Side-chain recognition between a minibinder and a Succinimonas YqcC family protein

The target was a YqcC family protein from Succinimonas, or possibly one domain of it: MSSFKELETILSEMENELKNLGLWDVPEPATEAFKSESPFYLDTMSFNEWLHYVLIRRLRDVIAASGKLPGKVRIFPYAYEYYNEDRSRYMGLLRSIHRLDSFFERTAAAS

The starting design was a helical minibinder of 86 residues: MMSKEEKREKFVKELVEFLADILYEDGVLLIKEDGFSLEQVKEYIENYVSKFIAEMSDPEEAEMLKENMKEALEEVMRKLKEVAEQ

A model of the two together, with the target as the first chain:
Amino acid sequence: MSSFKELETILSEMENELKNLGLWDVPEPATEAFKSESPFYLDTMSFNEWLHYVLIRRLRDVIAASGKLPGKVRIFPYAYEYYNEDRSRYMGLLRSIHRLDSFFERTAAAS
Amino acid sequence: MMSKEEKREKFVKELVEFLADILYEDGVLLIKEDGFSLEQVKEYIENYVSKFIAEMSDPEEAEMLKENMKEALEEVMRKLKEVAEQ
């Protein structure tokens, strides 16, 4: 499986988990929300908005353009803390986020 | 209903099982697709868990995970040895 195919499979899994949680089909944040300088844009959008409209969107744009993937992605520790009050409900999403982190760790080690 | 400590213990138990499952899956791919030796897989898994623990914000959860992952990772490596021998 090519790296782009594997990455798209992981992104689709994340999208499906967000849909199952009712967190995917939400309005896109205002343009100003994307100008945050905070990690994960914490001050301007929720974590599910960041996953959808920042992370997944940008990675899909890279795939579509056959561009250069980012060298480091580490989201799972943050996601683990973000969902600390009901982690059991979010385990499927957390698994998909770990798969993404692992994908980038594996591809960084190989390059 | 559950105390903070009971919630912490429940989460850490679930996290141990969750990490063991997904690190086993990573290990299978590393062996079969990337040609990793068992020693290389063990180093990968241990580094992943160490980095995860270092980034946890709750030090009591971090210590519990550190203590409880040892046995789980031994079992993961036992299973991965069987995979490598196939």
């Amino acid at each position: 499986m090519s790296s782009f195919k594997e990455l798209e499979t992981i992104l689709s899994e994340m999208e499906n988990e967000l849909k199952n949680l009712g967190l995917w089909d939400v309005p896109e944040p205002a343009t100003e929300a994307f100008k945050s300088e905070s990690p994960f844009y914490l001050d301007t959008m929720s974590f599910n908005e960041w996953l959808h409209y920042v992370l997944i969107r940008r990675l899909r744009d890279v795939i579509a353009a056959s561009g250069k993937l980012p060298g480091k992605v580490r989201i799972f520790p943050y996601a683990y803390e973000y969902y600390n009050e009901d982690r059991s409900r979010y385990m499927g999403l957390l698994r998909s986020i770990h798969r993404l982190d692992s994908f980038f760790e594996r591809t960084a080690a190989a390059s | 209903m559950m105390s903070k400590e009971e919630k912490r213990e429940k989460f850490v138990k679930e996290l141990v099982e969750f990490l063991a499952d997904i690190l086993y899956e990573d290990g299978v791919l590393l062996i079969k697709e990337d040609g990793f030796s068992l020693e290389q897989v063990k180093e990968y898994i241990e580094n992943y868990v160490s980095k995860f623990i270092a980034e946890m914000s709750d030090p009591e959860e971090a210590e519990m995970l550190k203590e409880n992952m040892k046995e789980a990772l031994e079992e993961v490596m036992r299973k991965l040895k069987e995979v490598a021998e196939q």

The site lay mainly on the target's helices. It offered aromatic and nonpolar side chains (F76, P77, Y80 and M91), a histidine (H98), arginines (R74, R87, R95 and R106) and glutamates (E81 and E105). The binder covered it with its first two helices, the loop after the second, and the beginning of the third.

Every structure and every effect on binding described here was computed, and none was measured. Each variant was made from the working design, meaning the best design up to that point, and was compared with it.

1. S57→A gave a poorer predicted binder and was not kept. The serine, in the loop after the binder's second helix, had hydrogen-bonded to the target's E81. Alanine lacks the hydroxyl needed for that bond, which plausibly accounted for the decline, although the variant could not be placed on the target reliably enough to inspect its contacts.

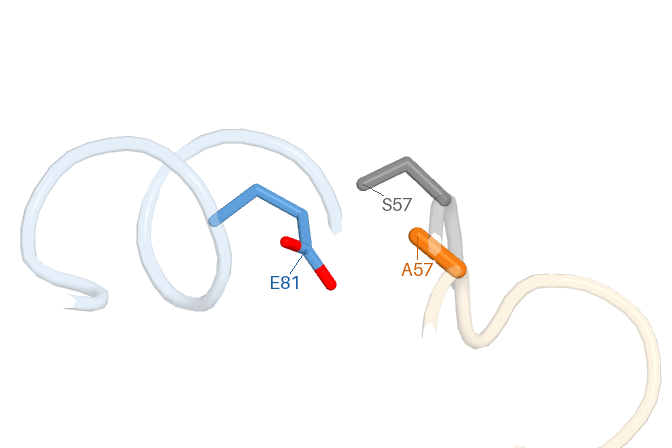
The S57→A edit beside the target's E81, with the old side chain grey, the new one orange and target residues blue, as in all the close-ups. Dashes in these pictures mark polar contacts in a single prediction; a bond that most other predictions lack is treated as absent in the text.

2. K51→E left the modelled interface about as good as before, and the working design kept its lysine. From the binder's second helix, K51 had formed a salt bridge with the target's E105, and the edit put a negative charge near that same glutamate. Trading attraction for repulsion might have been expected to hurt. The contacts did not explain the tolerance, though charge pairs exposed to water often contribute little.

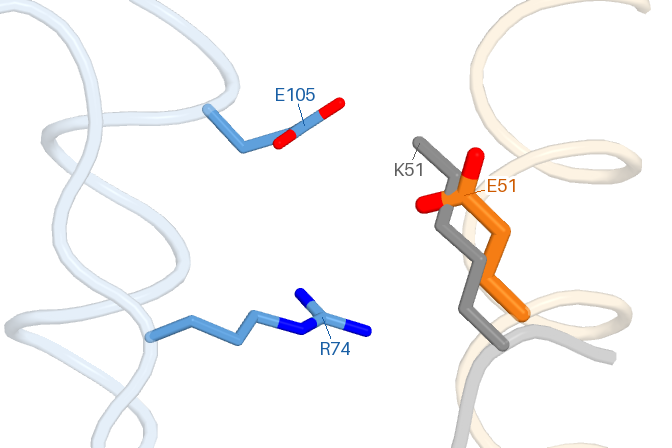
The K51→E edit with the target's R74 and E105.

3. With E25→D + Y48→F + F52→M, the modelled interface deteriorated sharply, and the edits were discarded. In the working design, E25 of the first helix paired with the target's R95. On the second helix, Y48 lay against the target's H98 and hydrogen-bonded to it, while F52 rested on the target's F76. The edits shortened the acid, removed the hydroxyl and replaced a ring with a flexible chain. No dependable pose emerged, and the damage could not be assigned to any one of them.

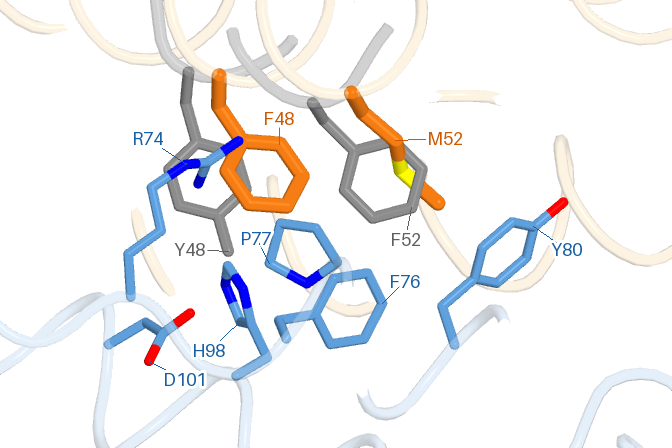
The Y48→F and F52→M edits among the target's R74, F76, P77, Y80, H98 and D101.

4. L19→F made no appreciable difference to predicted binding and was not adopted. The leucine, in the binder's first helix, had no consistent contact with the target. The larger phenylalanine reached the target's H98, but the neighbouring binder residue F18 lost its packing against the target's F76. The gain and the loss may have cancelled.

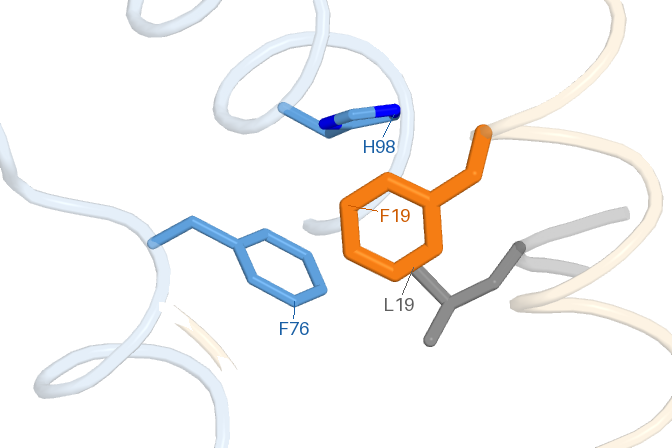
The L19→F edit with the target's F76 and H98.

5. The variant L15→K + F18→Y + F52→Y was a much poorer predicted binder and was set aside. All the original side chains had met the target's nonpolar patch: L15 lay on Y80, F18 on F76, M91 and R95, and F52 on F76. Each replacement added a charge or a hydroxyl, and such groups are costly to bury without a partner. That was a reasonable explanation for the set as a whole, but the binder's position was too uncertain to confirm it.

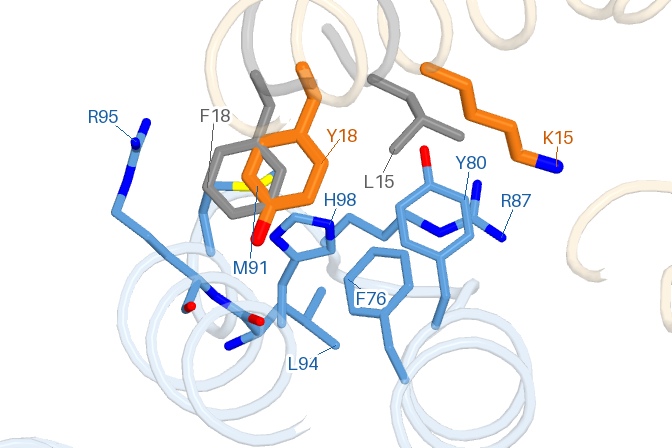
The F18→Y and L15→K edits amid the target's F76, Y80, R87, M91, L94, R95 and H98.

6. E25→L caused a large deterioration in the modelled interface, so the glutamate stayed. Leucine suits a helix but cannot reproduce the salt bridge between the binder's E25 and the target's R95. The variant had no trustworthy bound arrangement, and the missing charge pair was the likeliest cause.

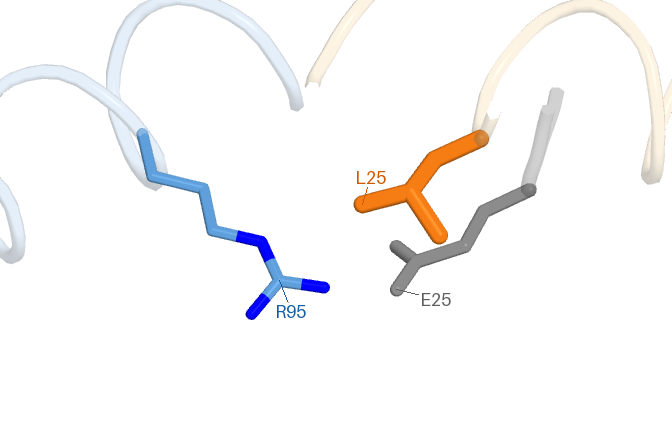
The E25→L edit next to the target's R95.

7. E25→F also yielded a poorer predicted binder, though by a smaller margin, and was dropped. An aromatic ring can stack against an arginine, which might have softened the loss, but the pose was again too uncertain to tell. Taken together, these substitutions suggested that the target's R95 was better served by an acid than by a hydrophobic neighbour.

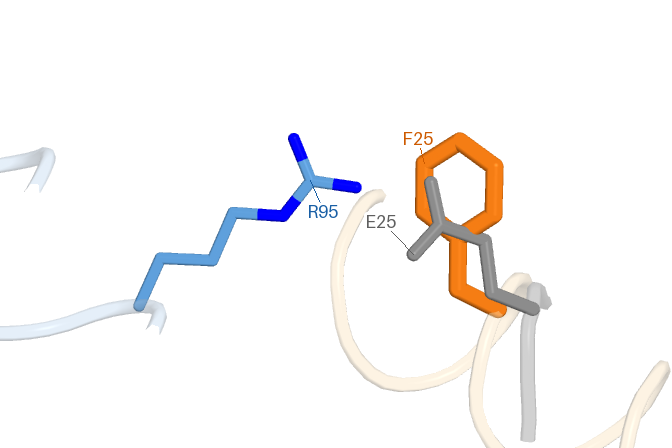
The E25→F edit next to the target's R95.

8. The modelled interface improved with I22→E + L29→I + F52→L, and this variant became the working design. In the first helix, I22 had only packed against the target's R95 and H98. The new glutamate formed salt bridges with the target's R95 and R99 while lying against H98 and R99. Further along that helix, I29 settled on the target's R106, which L29 had only grazed, and on the second helix L52 preserved the contact with the target's F76. Placing an acid between arginines was the most conspicuous change, but its share of the gain was not isolated.

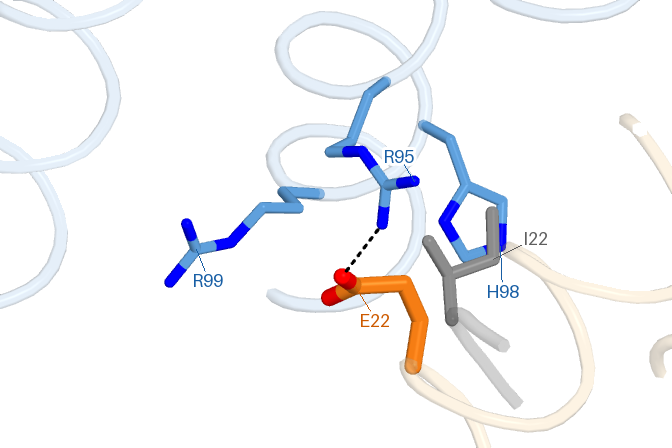
The I22→E edit with the target's R95, H98 and R99.

9. E22→A + I29→V + F36→Y produced a far poorer predicted binder, and none of the edits was retained. Alanine removed the acid that had engaged the target's R95 and R99, and valine trimmed the side chain resting on the target's R106. Tyrosine added a hydroxyl to a binder loop residue that had covered the target's A109 and A110. The complex could not be modelled with confidence, so the result was consistent with a useful role for E22 without proving it.

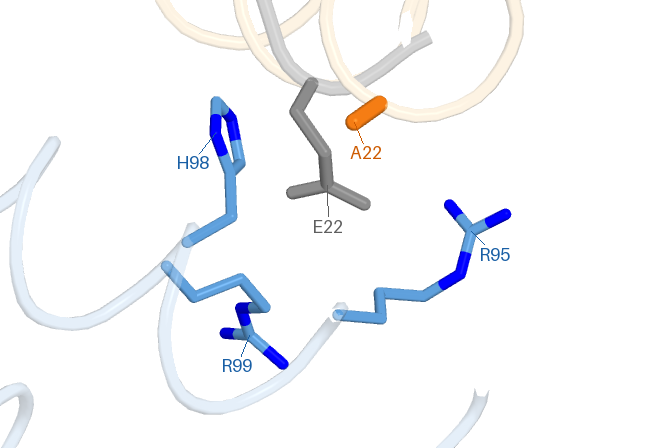
The E22→A edit with the target's R95, H98 and R99.

10. L19→Y + Y44→V + E55→L made the modelled interface deteriorate markedly, and the working design stood. On the second helix, Y44 had packed against the target's E105, R106 and A109 and hydrogen-bonded to the backbone of R106, whereas valine made no steady contact. L55 lay against the target's R74, F76 and P77 but could not keep the glutamate's salt bridge to R74. Y19 hydrogen-bonded to the target's H98, where leucine had by now been packing. The whole binder shifted, gaining some contacts, such as a hydrogen bond from its E14 to the target's S88, while its F11 left the target's Y80 and its F18 left F76 and H98. The new contacts apparently did not make up for the old.

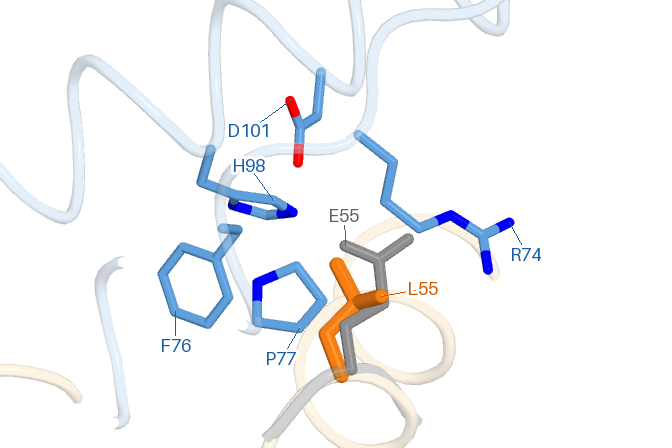
The E55→L edit with the target's R74, F76, P77, H98 and D101, the old binder being laid onto the new pose.

11. On its own, E55→Y gave a poorer predicted binder and was not carried forward. Tyrosine packed against the target's R74 and P77, as glutamate had, but the salt bridge to R74 was gone. Since the packing partners were unchanged, the comparison pointed to charge as the useful property at this position.

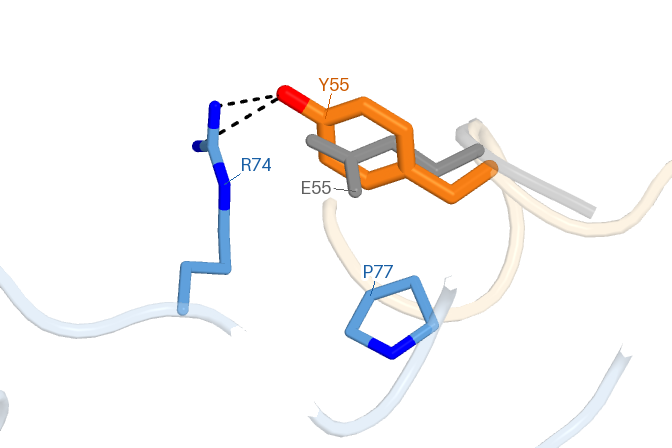
The E55→Y edit with the target's R74 and P77.

12. The modelled interface deteriorated after E61→A, and the edit was rejected. From the binder's third helix, E61 had hydrogen-bonded to the target's Y80 and formed a salt bridge with R87, although it also sat near the target's negatively charged E81. Alanine had no lasting contact with the target. Relief of the repulsion seemed to be worth less than the polar bonds given up.

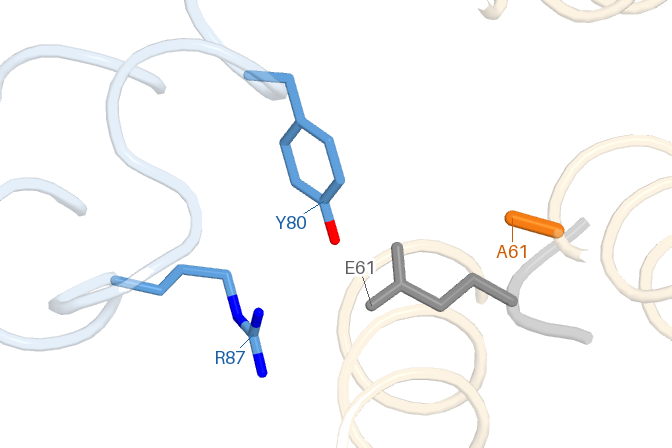
The E61→A edit with the target's Y80 and R87.

13. Y44→I made the design a much poorer predicted binder, and tyrosine was retained. No reliable pose was found. Isoleucine is hydrophobic, but it has neither the reach of the ring that spanned the target's E105, R106 and A109 nor a hydroxyl to offer the backbone of R106. This single edit suggested that the loss of Y44 had also contributed to the decline in variant 10.

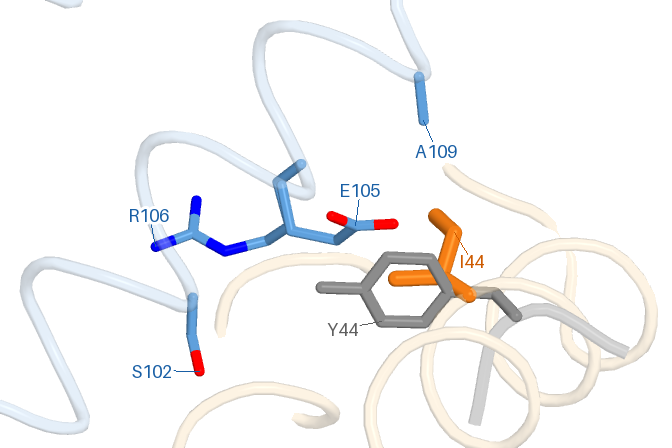
The Y44→I edit with the target's S102, E105, R106 and A109.

14. F18→M greatly improved the modelled interface and was taken into the working design. From the middle of the first helix, methionine touched the target's F76, M91, R95 and H98, just as phenylalanine had. The contacts therefore did not explain the gain. One possibility was that a slender, flexible side chain fitted this space with less strain than a rigid ring.

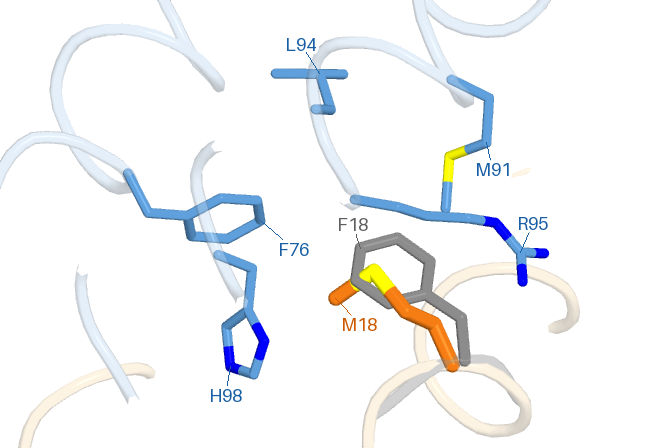
The F18→M edit among the target's F76, M91, L94, R95 and H98.

15. With F11→D, the design became a far better predicted binder, and the edit was carried forward. The phenylalanine, early in the first helix, had packed against the target's Y80, R87 and M91. Aspartate touched only R87, but formed a salt bridge with it. The binder's K7 also came to lie against the target's E85 and hydrogen-bond to the backbone of N84, despite approaching the positive R87, while the binder's L19 lost contact with the target's H98. This end of the site appeared to reward polar complementarity more than hydrophobic bulk, perhaps partly because the smaller residue let the helix settle closer.

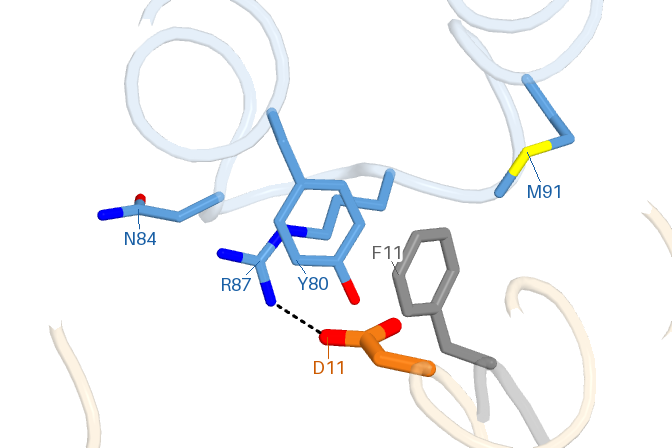
The F11→D edit with the target's Y80, N84, R87 and M91.

16. L15→V + I29→A + Y48→N was a poorer predicted binder and did not replace the working design. All the new side chains were smaller. V15 kept the target's Y80 but exchanged F76 for M91, and A29 scarcely reached the target's R106. N48 only brushed the target's H98 and S102, giving up the tyrosine's hydrogen bond to H98 and its packing on H98 and E105. The binder's M18 and L19 picked up contacts, but its K7 lost those with the target's N84 and E85. Thinner packing was a plausible cause, though no single edit could be blamed.

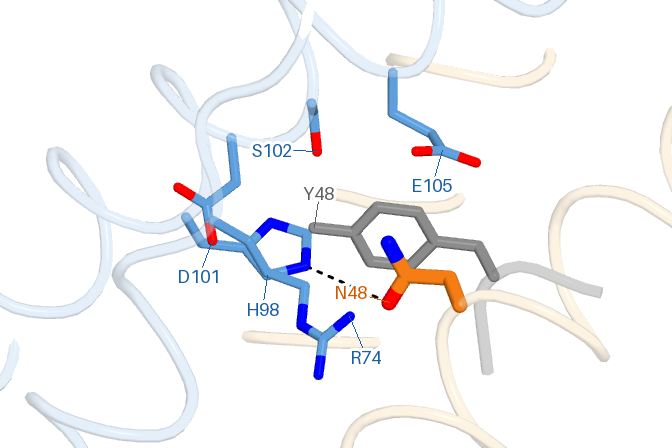
The Y48→N edit with the target's R74, H98, D101, S102 and E105.

17. Under L15→F + Y44→I + E61→D, the modelled interface deteriorated severely, and the working design was left unchanged. F15 met the target's F76 and Y80, as leucine had. I44 held only the target's A109, losing E105, R106 and the backbone hydrogen bond. The shorter D61 kept the salt bridge to the target's R87 but no longer hydrogen-bonded to Y80, and it lay near the like-charged E81. The binder's K7 again lost its contacts. Y44→I was the leading suspect, having been so damaging alone, although the other edits may have added to the loss.

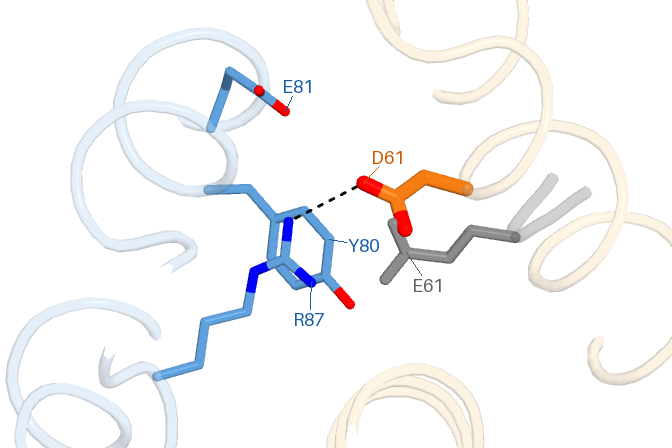
The E61→D edit with the target's Y80, E81 and R87.

The best design overall was variant 15, which carried F11→D + F18→M + I22→E + L29→I + F52→L. It had a confidently modelled interface and was a far better predicted binder than the starting design.

Its sequence was: MMSKEEKREKDVKELVEMLADELYEDGVILIKEDGFSLEQVKEYIENYVSKLIAEMSDPEEAEMLKENMKEALEEVMRKLKEVAEQ

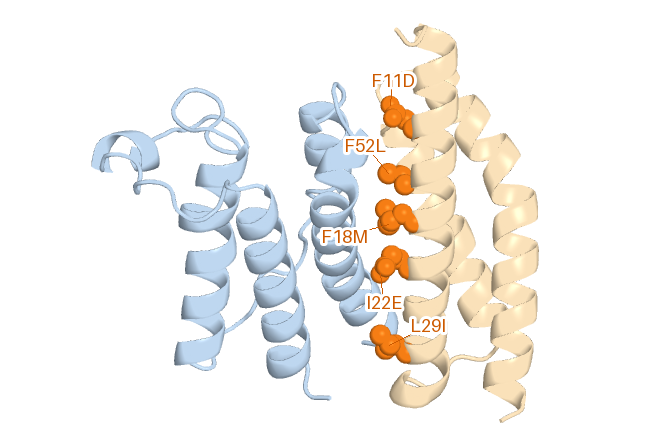
The final complex, with the target pale blue, the binder pale orange and the side chains that differ from the starting design shown as orange spheres.

For this target, the predictions favoured a nonpolar centre bordered by acids that faced the arginines. In the centre, the binder's L15, M18 and L52 covered the target's F76, with methionine strongly preferred to phenylalanine at position 18. Around it, the binder's D11 and E61 paired with the target's R87, E55 with R74, and E22 with R99, although E22 was only ever changed alongside other edits. Glutamate was also preferred at binder position 25 in the starting design, but it was not among the final contacts.

The predictions further favoured tyrosine at binder position 44, where it combined broad packing with a hydrogen bond to the target's backbone, and serine at position 57 opposite the target's E81. Less direct evidence supported keeping the binder's Y48 against the target's H98 and its I29 against R106. Binder positions 19 and 51 tolerated the single edits tried. The changes to avoid, on this computed evidence, were replacing the arginine-facing acids with uncharged residues, exchanging Y44 for a short branched side chain and, more tentatively, bringing polar groups into the nonpolar centre.